The target is a domain of ModE, a bacterial DNA-binding protein. The site is a surface of strands and adjoining loops, and the binder is a 117-residue nanobody. Every structure and binding effect described here is computed rather than measured.

Target sequence: MSISARNQLNVEITEVRTGAVNSLISAKLAGGEVLKATVTVDSEKGLDLKVGKKAIFLFKASSVIVSKDDSIKLSATNQIKGTVSEIKDGAVNAEVIIDVNGSKISAIITRESVSSLALKVGDKVTAIIKATQIIVGVK

Starting nanobody: QLQLVESGGGLVQAGGSLRLSCTASGSVYFMGWFRQGPGKEREFVASIFWSDGSTYYVDSVKGRFTISRDNAKNTLYLQMNSLKSEDTAVYYCAANPEGDSSSDKHWGKGTRVTVSS

Here is the predicted structure of the unmutated complex.
């Protein structure tokens, strides 16, 4: 069964912080990087999200912000360092593939952004992803 | 604090094999192998999730390297076959201790692998 979100990352849950309405789910990628997702308490309970459980973090490529600037502190929970492994040009947009220690993150940004950032394969970048834009799935 | 002890590095000819091991002094959620070649940044090689033993590899080593573990001995292994000169690096064991949800890894001192042509 296919899901239209281009990012479908296999993770292992390492922490669950349950709030009044929402819960923050922390999970590790293959290389040990931590991603955090915000879900409802109902979803946490309904999916039985707990430490040690395998999960899938889903998010759209258009929801990924690409930065080469480390000097600005951002409120976004997920700021994942990686290396550009591929740039796929389109008519208006480009898909930038970011390698994160064996995991790949897809970002769709405008061609103008690729030019203004001077992105090329091999560049060190940060993928910025809001925790509220990550959907948690279990098999 | 978590201690990681690597062994198994050495000098080997291209096409040869080596087996690396790493023993952790405490409980871990994650263990993996990273390497740093001459003039390069440290890069991911392979990892294993403790939950189900799922393995992950960087593309350049797939089919040549096999990661495995012995839970009873708290030991991670890397079987490296068909070695190439570009595999020359210091190989580091990395781990996250039980209860740690950060991206900060504990690192071993490394074991040197030199592949001669």
């Amino acid at each position: 069964m296919s899901i239209s979100a281009r990012n479908q990352l296999n993770v292992e849950i390492t922490e669950v912080r349950t709030g009044a309405v929402n819960s923050l789910i922390s999970a590790k990628l293959a290389g040990g990087e931590v991603l955090k997702a915000t879900v409802t308490v109902d979803s946490e309970k309904g999916l039985d999200l707990k430490v040690g459980k395998k999960a899938i973090f889903l998010f759209k490529a258009s929801s990924v912000i690409v930065s080469k600037d480390d000097s600005i502190k951002l409120s976004a929970t997920n700021q994942i360092k990686g290396t550009v492994s591929e740039i796929k040009d389109g008519a208006v947009n480009a898909e930038v593939i970011i390698d994160v220690n064996g995991s790949k993150i897809s970002a769709i940004i405008t061609r103008e952004s690729v030019s203004s950032l001077a992105l090329k394969v091999g560049d060190k970048v940060t993928a910025i992803i809001k925790a509220t834009q990550i959907i948690v799935g279990v098999k | 604090q978590l201690q990681l002890v690597e062994s198994g590095g050495g000098l080997v000819q291209a096409g040869g094999s080596l087996r690396l091991s790493c023993t952790a002094s405490g409980s871990v959620y994650f263990m993996g192998w990273f390497r740093q070649g001459p003039g390069k940044e440290r890069e991911f090689v392979a990892s294993i999730f403790w939950s189900d033993g799922s393995t992950y590899y960087v593309d350049s080593v797939k089919g040549r390297f096999t990661i495995s573990r012995d839970n009873a001995k708290n030991t991670l292994y890397l079987q490296m076959n068909s070695l190439k000169s570009e595999d020359t690096a210091v190989y580091y064991c990395a781990a996250n201790p039980e209860g740690d949800s950060s991206s900060d890894k504990h690192w071993g001192k490394g074991t040197r692998v030199t592949v001669s042509s």

Numbering is sequential along each chain and follows no antibody scheme. At the start, binder F30, F44, S47, F49, Y56 and K105 gather around the target's A30–G31 loop. Other binder residues reach the charged target side chains E12, E15, K28, K54 and K124. Each mutant is made from, and compared with, the best design so far, called the working design.

## Mutant 1: F30L

Binder F30 rests against target A30, G31 and G32. Predicted binding after F30L is greatly improved. L30 touches only A30, while binder D100 gains a backbone hydrogen bond to target K28 and binder S54 loses its bond to target K54. The smaller leucine may fit this loop better than a rigid ring. F30L is carried forward.

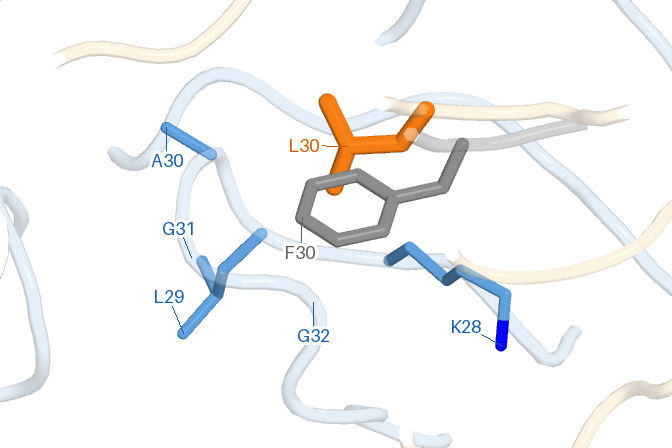
F30L beside target K28 through G32, with the old side chain gray, the new one orange and target residues blue. The close-ups each come from a single predicted structure, whose polar contacts are dashed; the text counts only contacts that most of the models share.

## Mutant 2: N96D

Binder N96 lies against target K28. Carrying N96D, the nanobody is predicted to be a stronger binder than the working design. D96 keeps that contact and adds a salt bridge to K28, the likely source of the gain, since aspartate supplies charge with little change in shape. Binder S54 regains its bond to target K54, and binder S101 switches from target E15 to T14. N96D is kept.

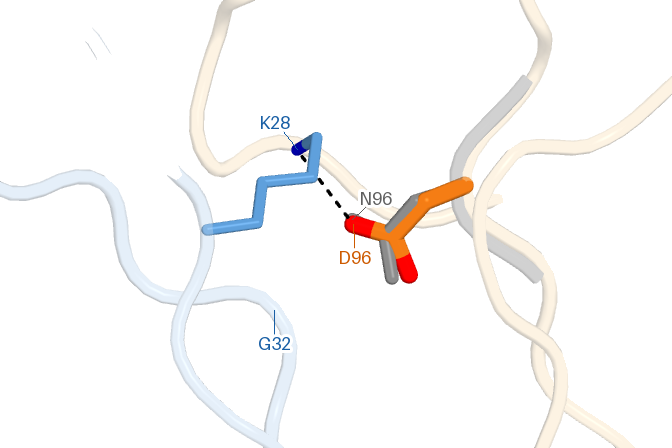
N96D with target K28 and G32.

## Mutant 3: S101R

Binder S101 hydrogen-bonds to target T14. Following S101R, the target is expected to be bound worse than by the working design. R101 forms a salt bridge with target E15, but contacts with target K54 and the packing of binder D96 against target K28 are lost. Accommodating the long side chain may cost more than the charge pair returns. S101 stays.

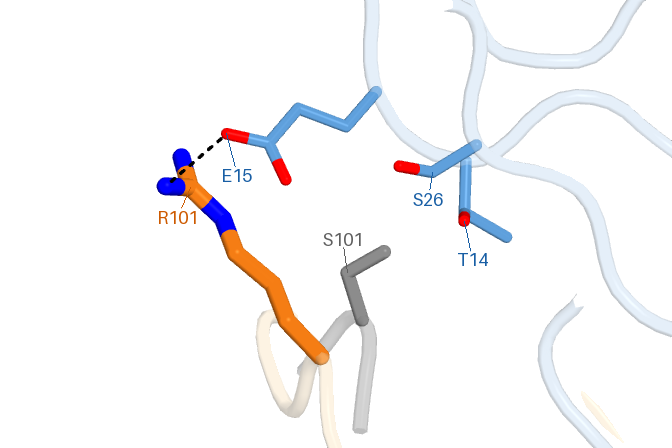
S101R with target T14, E15 and S26.

## Mutant 4: S102N

Binder S102 makes a backbone hydrogen bond to target K28. Relative to the working design, S102N makes the nanobody a far poorer predicted binder. The backbone bond survives, but binder F49 leaves target K28, and binder D52 and S54 leave target K54. The larger side chain perhaps shifts how the nanobody sits. The mutation is dropped.

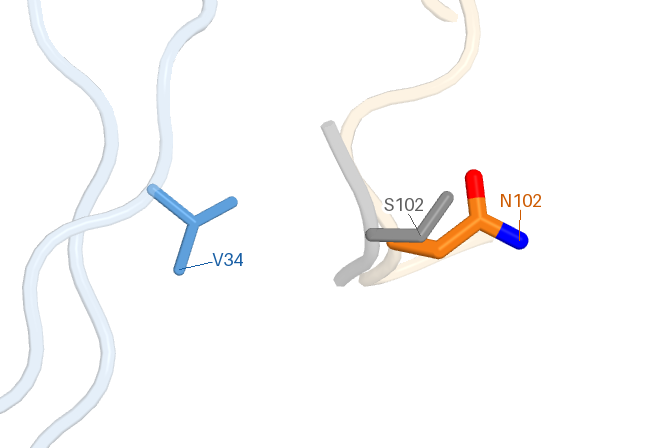
S102N near target V34.

## Mutant 5: Y56T

Binder Y56 leans on target A30. Once Y56T is introduced, the modelled nanobody becomes a much weaker binder. T56 still reaches A30, although binder F49 loses touch with target K28. A short, branched side chain probably cannot replace the broad surface of the ring. Y56 is retained.

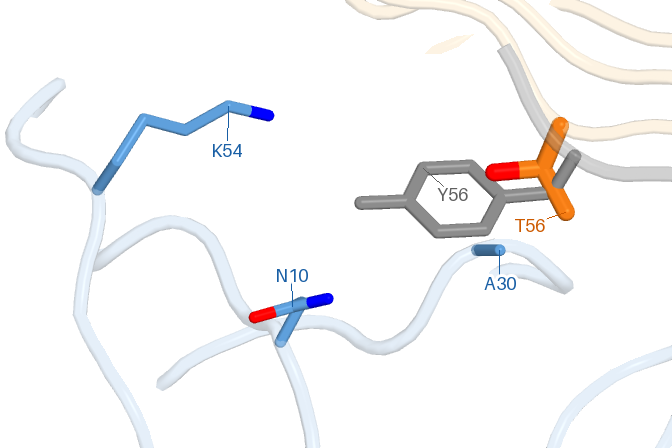
Y56T with target N10, A30 and K54.

## Mutant 6: S51G

Binder S51 hydrogen-bonds to target E12. Computed binding after S51G is sharply reduced. G51 has no lasting contact with the target, and neighboring binder D52 and S54 let go of target K54. Glycine removes the hydroxyl and probably loosens the loop as well. The working design keeps S51.

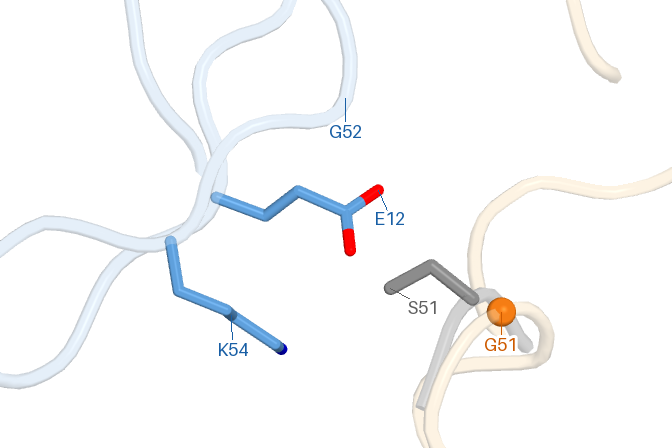
S51G with target E12, G52 and K54.

## Mutant 7: S101T

S101T adds a methyl group to the binder serine that bonds to target T14. With this mutation, the nanobody is predicted to bind more weakly than the working design. T101 sits against target E15 without a hydrogen bond, and binder S54 loses its bond to target K54. The branch may turn the hydroxyl away from its partner. S101T is set aside.

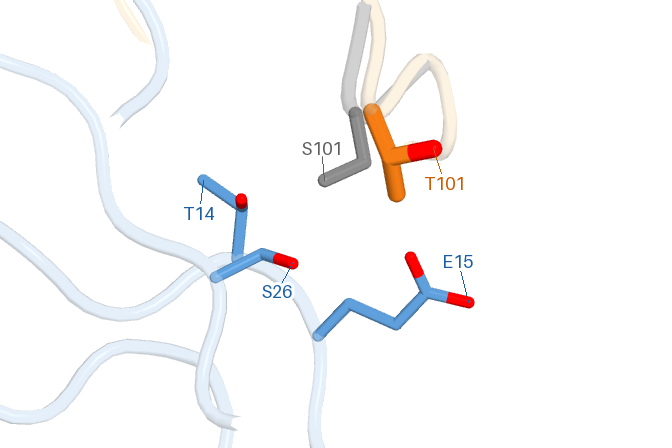
S101T beside target T14, E15 and S26.

## Mutant 8: D52M

Binder D52 touches target K54 but lies close to the like charge of target E12. Following D52M, the target is expected to be bound less well. M52 only grazes target E12 and G52, and binder S51 loses its bond to E12. Removing the repulsion is apparently not enough when the replacement offers these polar neighbors so little. The mutation is not kept.

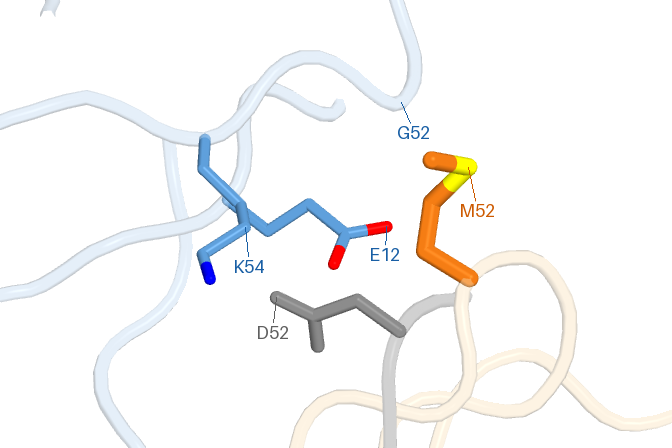
D52M with target E12, G52 and K54.

## Mutant 9: F49W and S103K

Binder F49 covers target E12, K28, L29 and A30, while binder S103 hydrogen-bonds to the backbone of target V34. Relative to the working design, F49W and S103K together give a far poorer predicted binder. W49 keeps the same neighbors, whereas K103 rests on V34 without the hydrogen bond. Contacts with target K54 also disappear. The lost bond, the larger ring or both could be responsible, and neither mutation is carried forward.

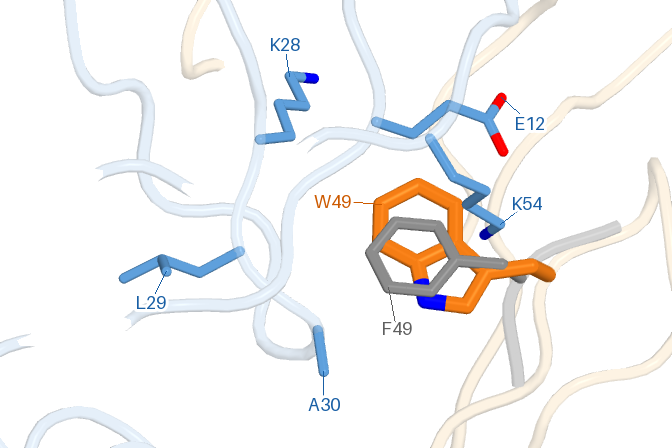
F49W among target E12, K28, L29, A30 and K54.

## Mutant 10: Y56R

Y56R puts a flexible, positive side chain in place of the binder ring lying on target A30. Once it is introduced, the nanobody is predicted to become a much weaker binder. The complex cannot be modelled reliably, so the new contacts are unknown. Taken with Y56T, the result suggests that this position needs its aromatic surface. Y56 stays.

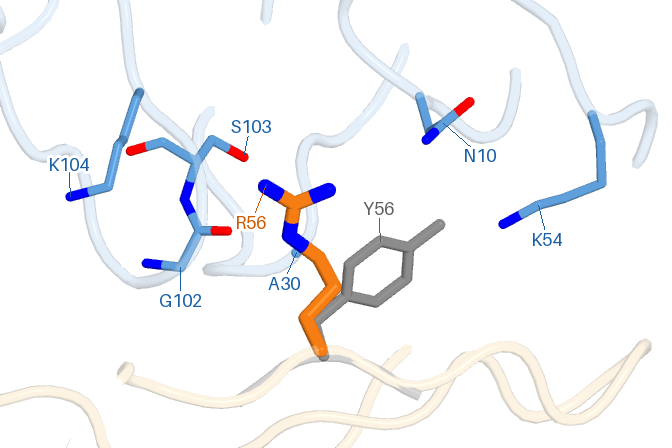
Y56R laid onto the earlier design's pose, near target N10, A30, K54 and G102 through K104.

## Mutant 11: D52S and D96H

Binder D52 touches target K54 near the acidic target E12, and binder D96 forms a salt bridge with target K28. Predicted binding after D52S and D96H is about unchanged. S52 takes over the hydrogen bond to E12 from binder S51. H96 lies against target K28 and G32 without the salt bridge, while binder K105 gains one with target E33. Gains and losses may cancel, though the pair cannot be separated here. The working design stands.

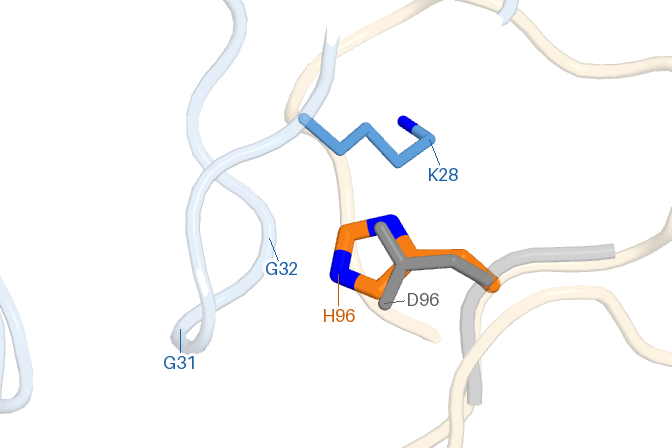
D96H with target K28, G31 and G32.

## Mutant 12: S101D

S101D places an acid where the binder's serine bonds to target T14. Carrying it, the nanobody is computed to be far weaker in binding than the working design. D101 loses that bond and sits near target E15, so repulsion between the negative charges is the likely cause. Serine is retained.

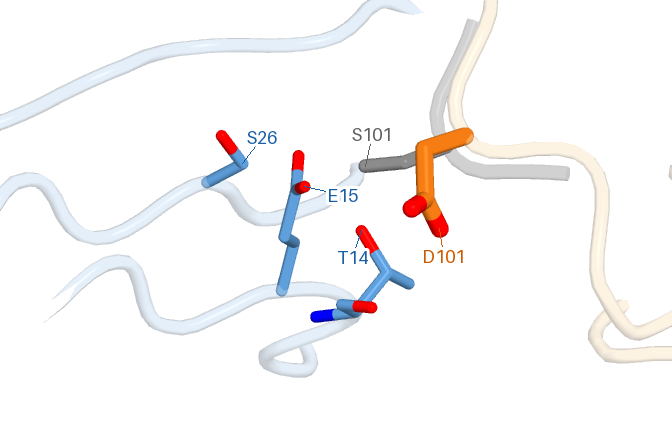
S101D near target T14, E15 and S26.

## Mutant 13: S102G

Binder S102 engages target K28 through a backbone hydrogen bond. Following S102G, the target is expected to be bound far worse than by the working design. That bond persists, but binder S101 loses target T14 and binder D52 loses target K54. Since asparagine also fares badly, serine may hold the loop in a shape that neither a larger nor a more flexible residue preserves. S102 stays.

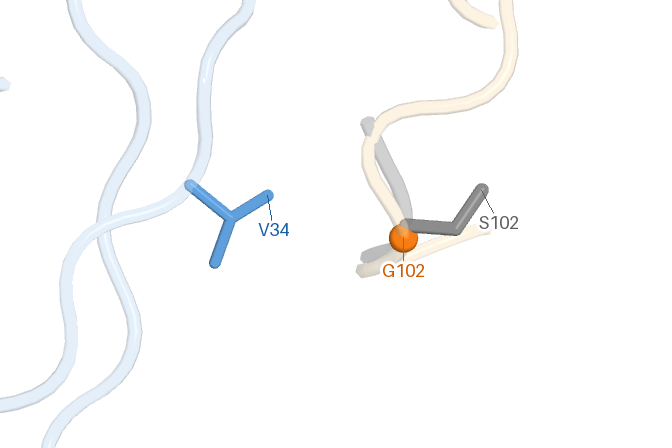
S102G beside target V34.

## Mutant 14: K105Y

Binder K105 hydrogen-bonds to the backbone of target G31. Relative to the working design, K105Y makes the nanobody a much poorer binder in the prediction. Its placement on the target is too uncertain for contacts to explain the result. Possibly the stiff ring cannot reach the backbone as the slender lysine does. The mutation is discarded.

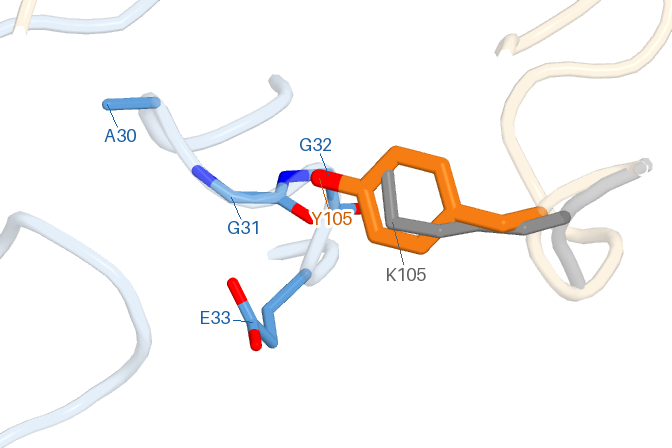
K105Y laid onto the earlier design's pose, with target A30, G31, G32 and E33.

## Mutant 15: S54W

Binder S54 hydrogen-bonds to target K54. Once S54W is introduced, modelled binding becomes much weaker. W54 spreads over target N10, V11 and K54, and binder Y56 gains contact with target G102. However, the serine's hydrogen bond is gone and binder D52 leaves target K54. The bulky ring probably disrupts a polar arrangement worth more than the added packing. S54 is retained.

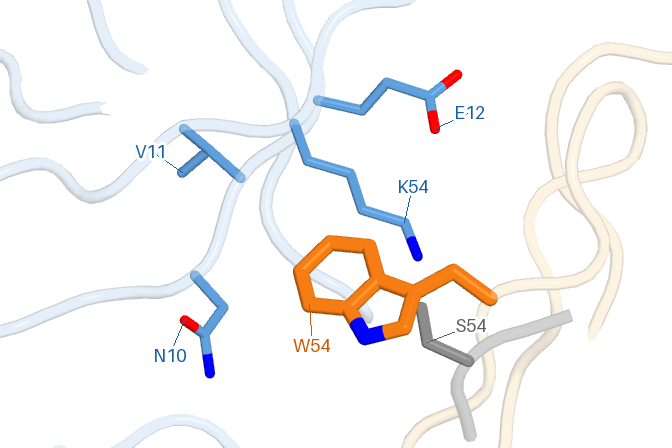
S54W with target N10, V11, E12 and K54.

## Mutant 16: Y29F and D52S

In the working design, binder Y29 rests on target T14 and K28, and binder D52 touches target K54 close to target E12. Predicted binding after Y29F and D52S is improved. F29 keeps its contacts and also reaches E12, while S52 replaces binder S51 as a hydrogen-bond partner of E12. Binder D100 regains its backbone bond to target K28, and binder S101 returns to target E15. Trading a like charge for a hydrogen bond plausibly helps, but neither mutation is tested alone. Both are kept.

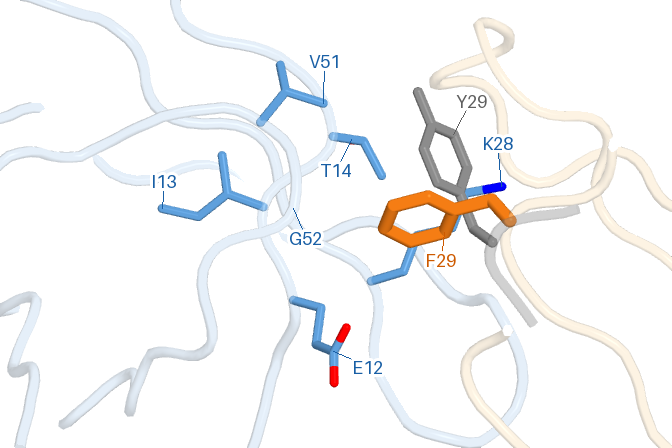
Y29F with target E12, I13, T14, K28, V51 and G52.

## What this target wants

The best design carries Y29F, F30L, D52S and N96D. It is predicted to bind far better than the starting nanobody, and its interface is modelled with confidence.

Final nanobody: QLQLVESGGGLVQAGGSLRLSCTASGSVFLMGWFRQGPGKEREFVASIFWSSGSTYYVDSVKGRFTISRDNAKNTLYLQMNSLKSEDTAVYYCAADPEGDSSSDKHWGKGTRVTVSS

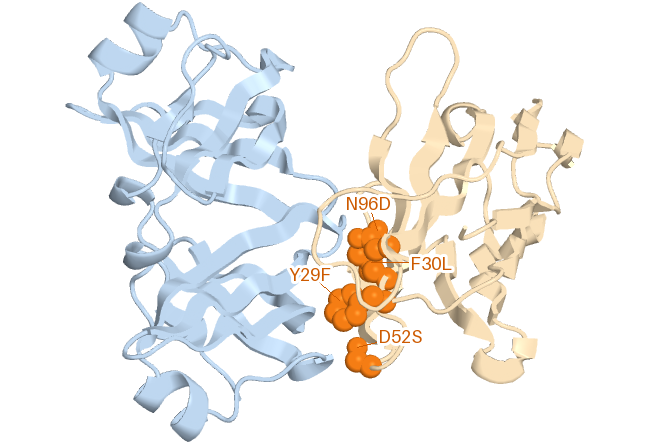
The whole final complex, with the target pale blue, the binder pale orange and side chains that differ from the start as orange spheres.

Around the target's A30–G31 loop, the predictions favor hydrophobic side chains of fitting size: leucine over phenylalanine at binder position 30, and tyrosine over threonine or arginine at 56. Binder F44 and F49 complete this packing, while binder S47 and K105 bond to the loop's backbone. Binder F34 on target N101 and binder E41 paired with target K124 extend the interface, though neither is varied.

On the charged strands, the predictions favor short polar partners. Aspartate at binder position 96 complements target K28. Serines at binder positions 52 and 54 bond to target E12, with the latter also reaching target K54 and binder F29 lying against E12. Serine is also preferred at binder positions 51, 101 and 102, and binder S103 holds the backbone of target V34.

The predictions disfavor glycine at binder positions 51 and 102, larger side chains at 54, 101 and 102, methionine at 52, tyrosine at 105, and F49W combined with S103K. An acid facing target E15 is best avoided. Even a new salt bridge or broader packing can come with weaker predicted binding when the surrounding polar contacts are lost.